The target is a Tubulin/FtsZ GTPase domain-containing protein.

Target sequence: MREIVHIQAGQCGNQIGAKFWEVISDEHGIDPTGTYHGDSDLQLDRISVYYNEATGGKYVPRAILVDLEPGTMDSVRSGPFGQIFRPDNFVFGGWNKALVTV

Starting minibinder: EKLIELIKKIAKAAGLSEEQIKNIIEVAKKLSKILPSPKEVLIVIKTIIEIIKEGINDFALIIDKERSPDPSELLIRVFDFKRGTIIEFYYEIQ

Here is the predicted structure of the unmutated complex.
Amino acid sequence: MREIVHIQAGQCGNQIGAKFWEVISDEHGIDPTGTYHGDSDLQLDRISVYYNEATGGKYVPRAILVDLEPGTMDSVRSGPFGQIFRPDNFVFGGWNKALVTV
Amino acid sequence: EKLIELIKKIAKAAGLSEEQIKNIIEVAKKLSKILPSPKEVLIVIKTIIEIIKEGINDFALIIDKERSPDPSELLIRVFDFKRGTIIEFYYEIQ
């Protein structure tokens, strides 16, 4: 399998991850709804590296988003490609709060 | 299942709190829907536990099966955004 799986955590991790998926989606002809609008077989061959195909022919990033700080997930979801992420791939709750209490 | 039980034991032994263990189990469940092998899920979760123990709380973890030199190996890259470093892990999954 020639797949990439991405886990992003923390404020910068999720912000940089959101930008990464924006760039990758533009390169592969995928719009914010997960719909492919390109006309290149090269794009289609590479989509399976980054995306899972969902029902209705939508392409969903193979990404898990971990909300370690409140508000980070809202920022990602309100961004230009925020709706492309599968809701079930969001993990809410902060394990880092227990680690930072010194 | 057996994987979740094992993850709980490993996380408890690592000193993680109940809230941390709960969140790691949620990640493991989601990974199981994406990764075909319980061994792969376990490897990734162990890596995440090490990241947490090192105090890394702002990261991206990438499981790269495209650039693996051997299909029986798992390449994990961890981007630590606070330190500005990249950590690479190579695992065998036979």

All structures and binding outcomes here come from computed predictions, not measurements.

Trial 1 made V27Q, and predicted affinity fell sharply. Val27, on the binder's second helix, had rested against target Val91. The mutant could not be placed reliably, but a polar amide probably suited this hydrophobic spot poorly. The starting design remained the baseline.

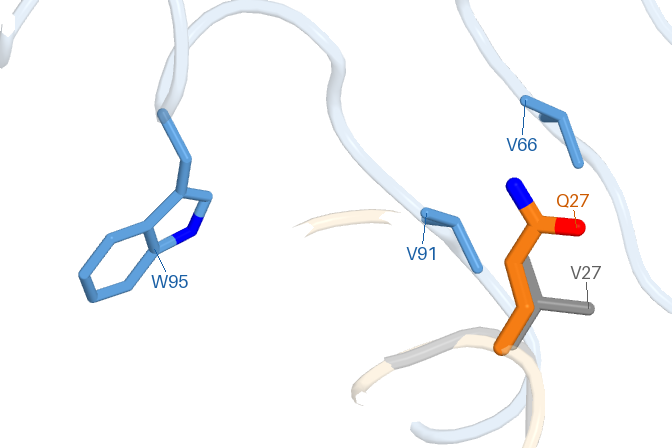
V27Q, with the old side chain in gray, the new one in orange, and target Val66, Val91 and Trp95 in blue. Each close-up shows one of several predicted models, with close polar atoms joined by dashes; some don't hold up in repeat predictions, and the text doesn't count them.

Trial 2 combined K30A/F59R/E66L, which also sent predicted affinity far down and was discarded. Binder Lys30 had lain across target Ile64, Asp88, Asn89 and Val91, Phe59 against target Ala9 and Trp95, and Glu66 had formed a salt bridge with target Arg46. No dependable model of the complex emerged, and any of the three mutations could have been responsible.

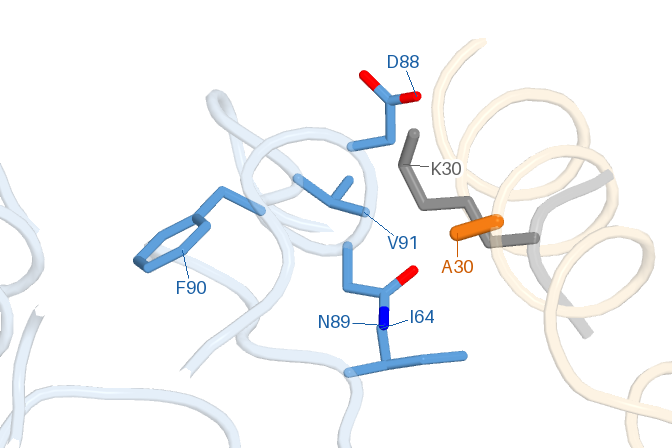
K30A with target Ile64, Asp88, Asn89 and Val91.

With A60N in trial 3, predicted affinity rose greatly. Ala60, on the binder's first strand, had only grazed the target. Asparagine reached target His6 and Gly13, hydrogen bonding to the histidine and to the glycine's backbone. Nearby, binder Ile62 and Asp64 gained contact with target Ile4, and Asp64 formed a salt bridge with target Arg2. The longer, polar side chain seemingly filled unused space and helped seat the strand. This became the baseline.

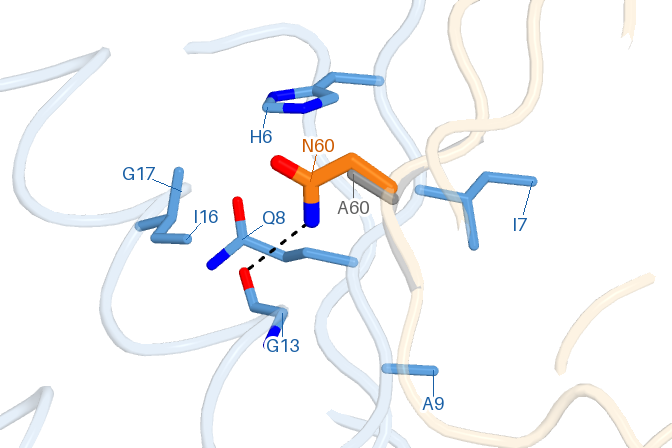
A60N among target His6, Gln8, Gly13 and Ile16.

Trial 4, I34L, left predicted affinity about level and was not kept. On the second helix, leucine met the same target residues as isoleucine (Val5, Arg62 and Ile64), suggesting that either hydrophobic shape served.

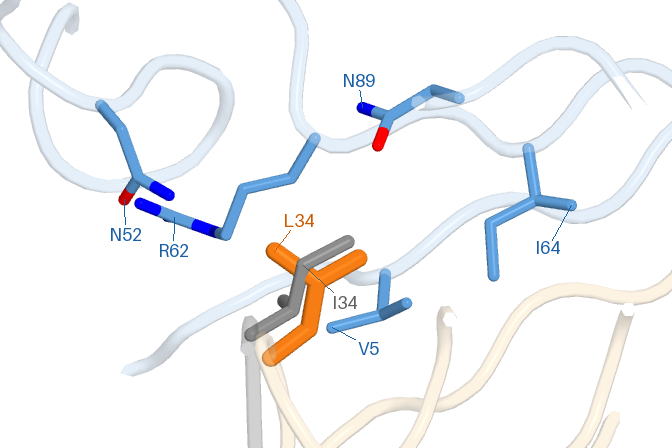
I34L beside target Val5, Arg62 and Ile64.

Trial 5 tried L35N, and predicted affinity fell, so leucine stayed. This binder loop position went from brushing target Val5 to brushing Glu3. Although binder Glu66 regained its salt bridge, Ile62 lost target Ile4 and Asp64 lost its bridge to target Arg2. The cost may therefore have come indirectly, through the first strand.

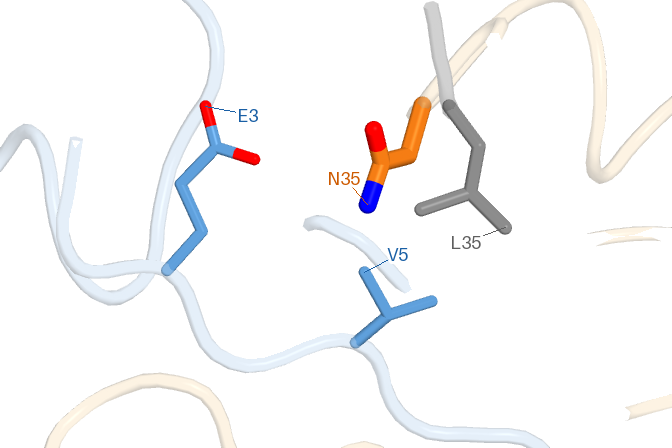
L35N near target Glu3 and Val5.

After E1S in trial 6, predicted affinity rose, and the mutation joined the baseline. Neither residue at the binder's N-terminus touched the target consistently, so local contacts did not explain the gain. Elsewhere, binder Gln20 gained a hydrogen bond to the backbone of target Trp95 and binder Val27 settled against that tryptophan, while Asn60 lost its hydrogen bond to target Gly13.

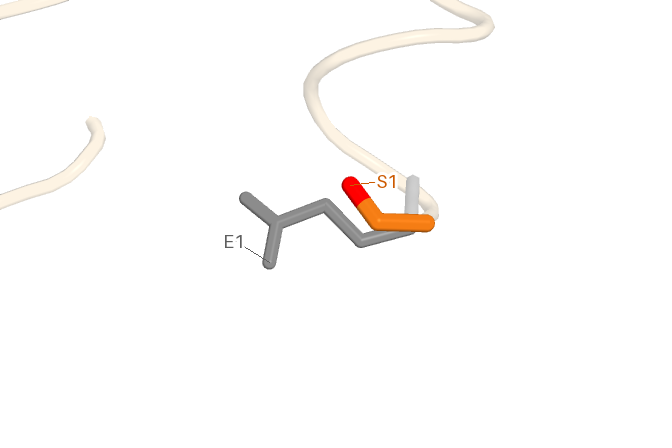
E1S, with no target residue close enough to draw.

Trial 7 introduced N60A/K65F/T85V, and predicted affinity dropped, leaving the baseline in place. Restoring binder Ala60 removed its contact with target Gly13. Phe65 kept the backbone pairing with target Glu3 but traded a salt bridge for packing along Glu3, Ile4 and Val5. Binder position 85 made no lasting contact either way. Given trial 3, losing Asn60 was a plausible cause, though it was not isolated here.

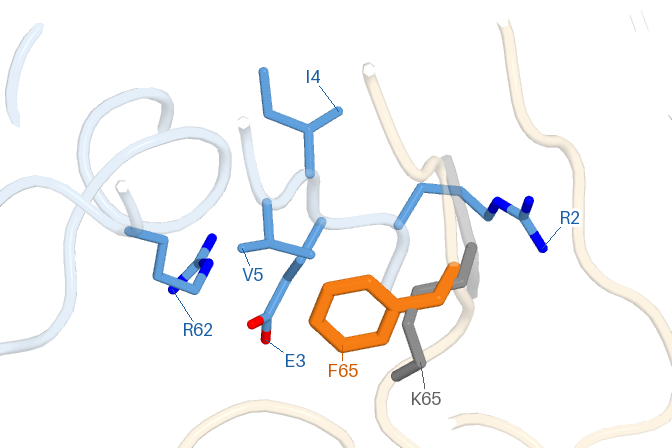
K65F alongside target Glu3, Ile4 and Val5.

E19N/V27D/N57H, in trial 8, brought a steep fall in predicted affinity and was rejected. Binder Asn19 largely let go of target Val100, while His57 gained a hydrogen bond to target Asn96. Asp27 still touched target Val91 and Trp95, even hydrogen bonding to the latter, but its helix neighbors Lys30 and Leu31 lost target Ile64 and Ile7, respectively. Burying a carboxylate usually costs more than one hydrogen bond repays. Together with trial 1, this suggested that position 27 needed a nonpolar residue, although the other mutations may have contributed.

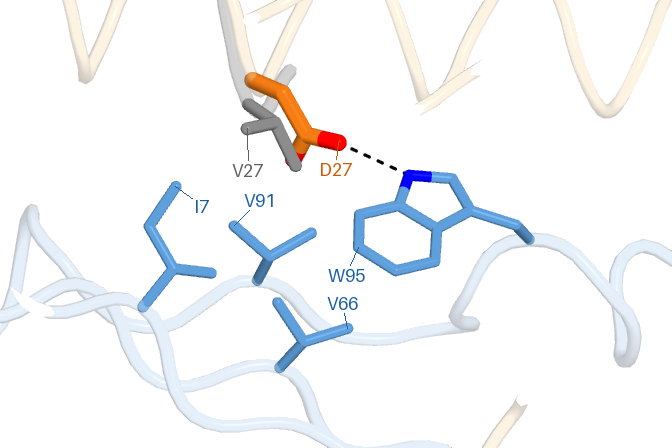
V27D with target Ile7, Val66, Val91 and Trp95.

Trial 9 tested N23S/F59M/E66R, with no real change in predicted affinity. At binder position 23, serine moved a hydrogen bond from the backbone of target Gly94 to that of Gly93. Met59 preserved the contacts with target Ala9 and Trp95, and Arg66 put a positive charge beside target Arg2. Binder Gln20, Ile24 and Val27 stopped packing against Trp95. The contacts did not explain why these apparent drawbacks were tolerated, and the set was not kept.

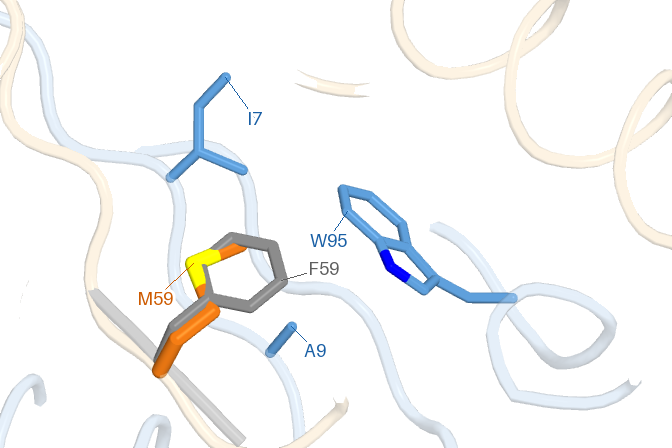
F59M next to target Ile7, Ala9 and Trp95.

In trial 10, K8E left predicted affinity essentially unchanged, and the baseline stood. Neither side chain at this first-helix position engaged the target, which probably made the charge reversal harmless.

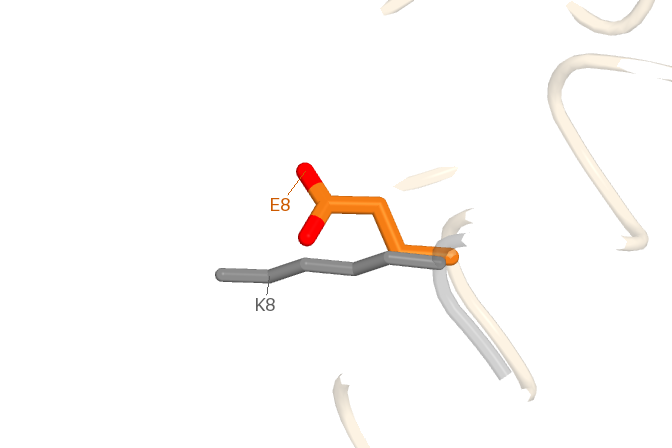
K8E, with no target residue near enough to appear.

Trial 11 made K65A, and predicted affinity again held steady. Alanine gave up the salt bridge to target Glu3 but retained the backbone hydrogen bond with it. Strand pairing thus seemed to matter more here than charge. The baseline kept lysine.

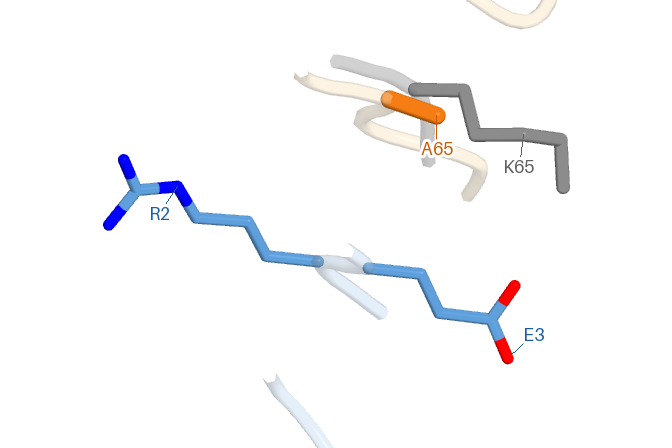
K65A beside target Arg2 and Glu3.

With I56T/I62L/D64P in trial 12, predicted affinity fell a long way, and all three were dropped. Binder Thr56 lost a faint contact with target Trp95, while Leu62 touched target Ile4 as well as His6. Pro64 lost both the salt bridge and the backbone hydrogen bond to target Arg2, and only skimmed Ile4. Proline lacks an amide hydrogen and often distorts strands, making it the leading suspect, though it was never tested alone.

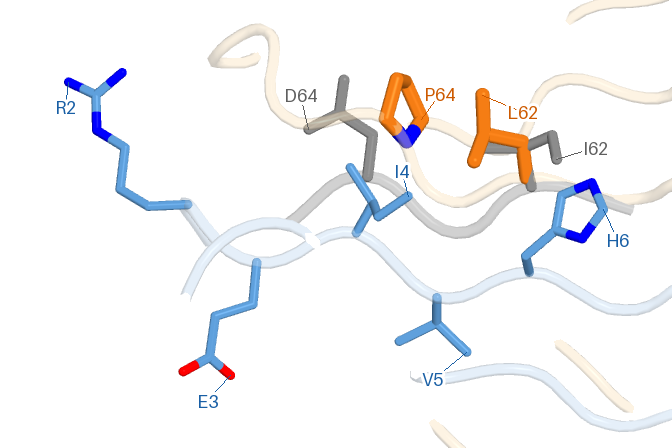
I62L and D64P along target Arg2 through His6.

Trial 13 combined N23V/I24S/S68E, and predicted affinity rose, giving a new baseline. On the binder's second helix, Val23 exchanged a hydrogen bond for broader packing over target Gly93, Gly94 and Trp95, while Ser24 replaced hydrophobic contact with a hydrogen bond to Trp95. On the first strand, Glu68 paired its backbone with that of target Met1. A closer fit around the tryptophan, longer strand pairing, or both may have outweighed losses elsewhere, including binder Val27's contact with target Val91.

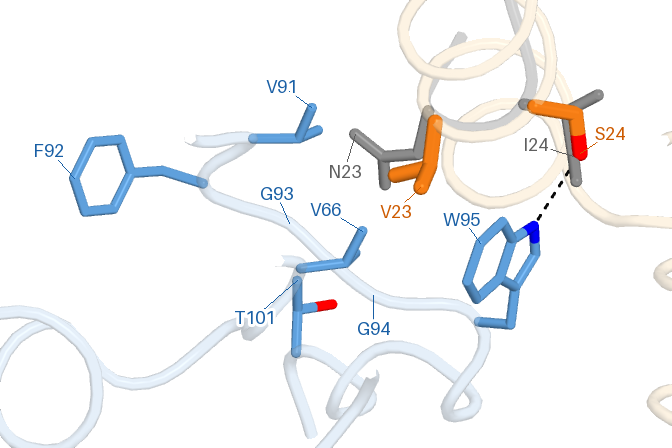
N23V and I24S with target Gly93, Gly94 and Trp95.

K30R, in trial 14, made little difference to predicted affinity and was not adopted. Arginine kept the contact with target Ile64 and the hydrogen bond to the backbone of Asp88. It picked up target Asn89 but lost Val91 and the Asp88 salt bridge, so that bridge appeared dispensable.

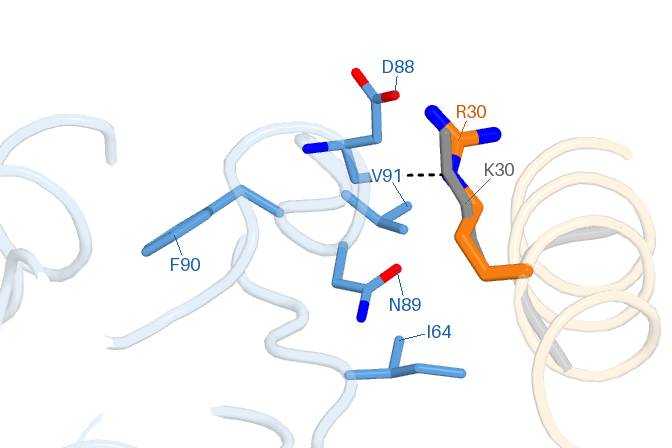
K30R near target Ile64, Asp88, Asn89 and Val91.

Trial 15 tried E26Q, and predicted affinity stayed about the same, leaving glutamate in the baseline. Both side chains leaned on target Val91, a contact that presumably needed no charge.

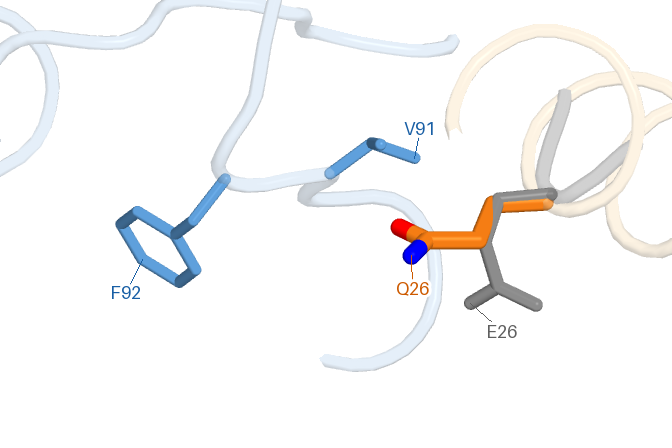
E26Q beside target Val91 and Phe92.

For N57S in trial 16, predicted affinity was flat, and asparagine stayed. The smaller polar residue in this binder loop still reached target Asn96, apparently doing the same job.

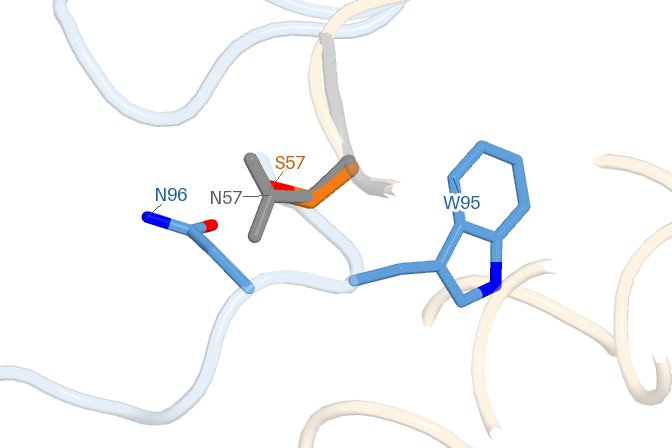
N57S with target Trp95 and Asn96.

Trial 17, I48V, produced no appreciable shift in predicted affinity and was not carried forward. Valine on the binder's third helix still met target Trp95, so isoleucine's extra carbon seemed unnecessary.

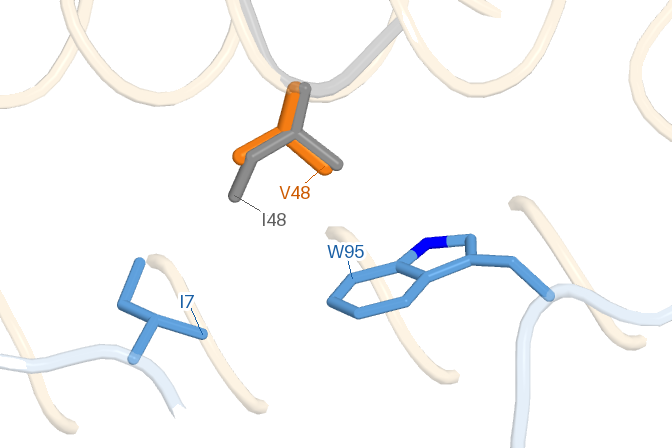
I48V near target Ile7 and Trp95.

The best design overall came from trial 13 and carried E1S/N23V/I24S/A60N/S68E, with predicted affinity far above that of the start.

Final sequence: SKLIELIKKIAKAAGLSEEQIKVSIEVAKKLSKILPSPKEVLIVIKTIIEIIKEGINDFNLIIDKEREPDPSELLIRVFDFKRGTIIEFYYEIQ

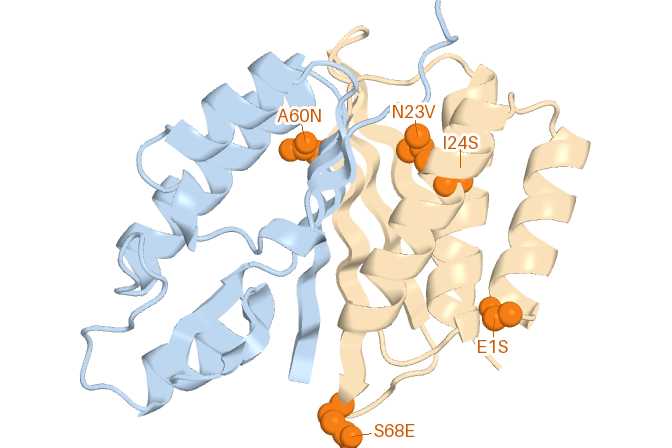
The whole final complex, with the target in pale blue, the binder in pale orange and side chains that differ from the start as orange spheres.

Taken together, the predictions favored a binder strand running along the target's N-terminal segment, with binder residues 59, 61, 63, 65, 67 and 68 making backbone hydrogen bonds from target Ala9 back to Met1. Asparagine at binder position 60, facing target Gly13, gave the largest gain. Around it, the best model placed binder Asp58 and Phe81 against target Cys12 and Gly13, and Asp64 in a salt bridge with target Arg2.

They also favored a mostly hydrophobic enclosure for target Trp95, built from binder positions 23, 27, 48, 52 and 59, with hydrogen bonds from Gln20 and Ser24. Aliphatic residues at binder positions 31 and 34 covered target Val5, Ile7 and Ile64, and either lysine or arginine at 30 reached target Asp88. Charge mattered little at binder positions 8, 26 and 65, while serine outperformed glutamate at position 1 for unclear reasons. The changes to avoid, going by these predictions, were polar residues at 27, asparagine in place of Leu35 and, less certainly, proline within the pairing strand.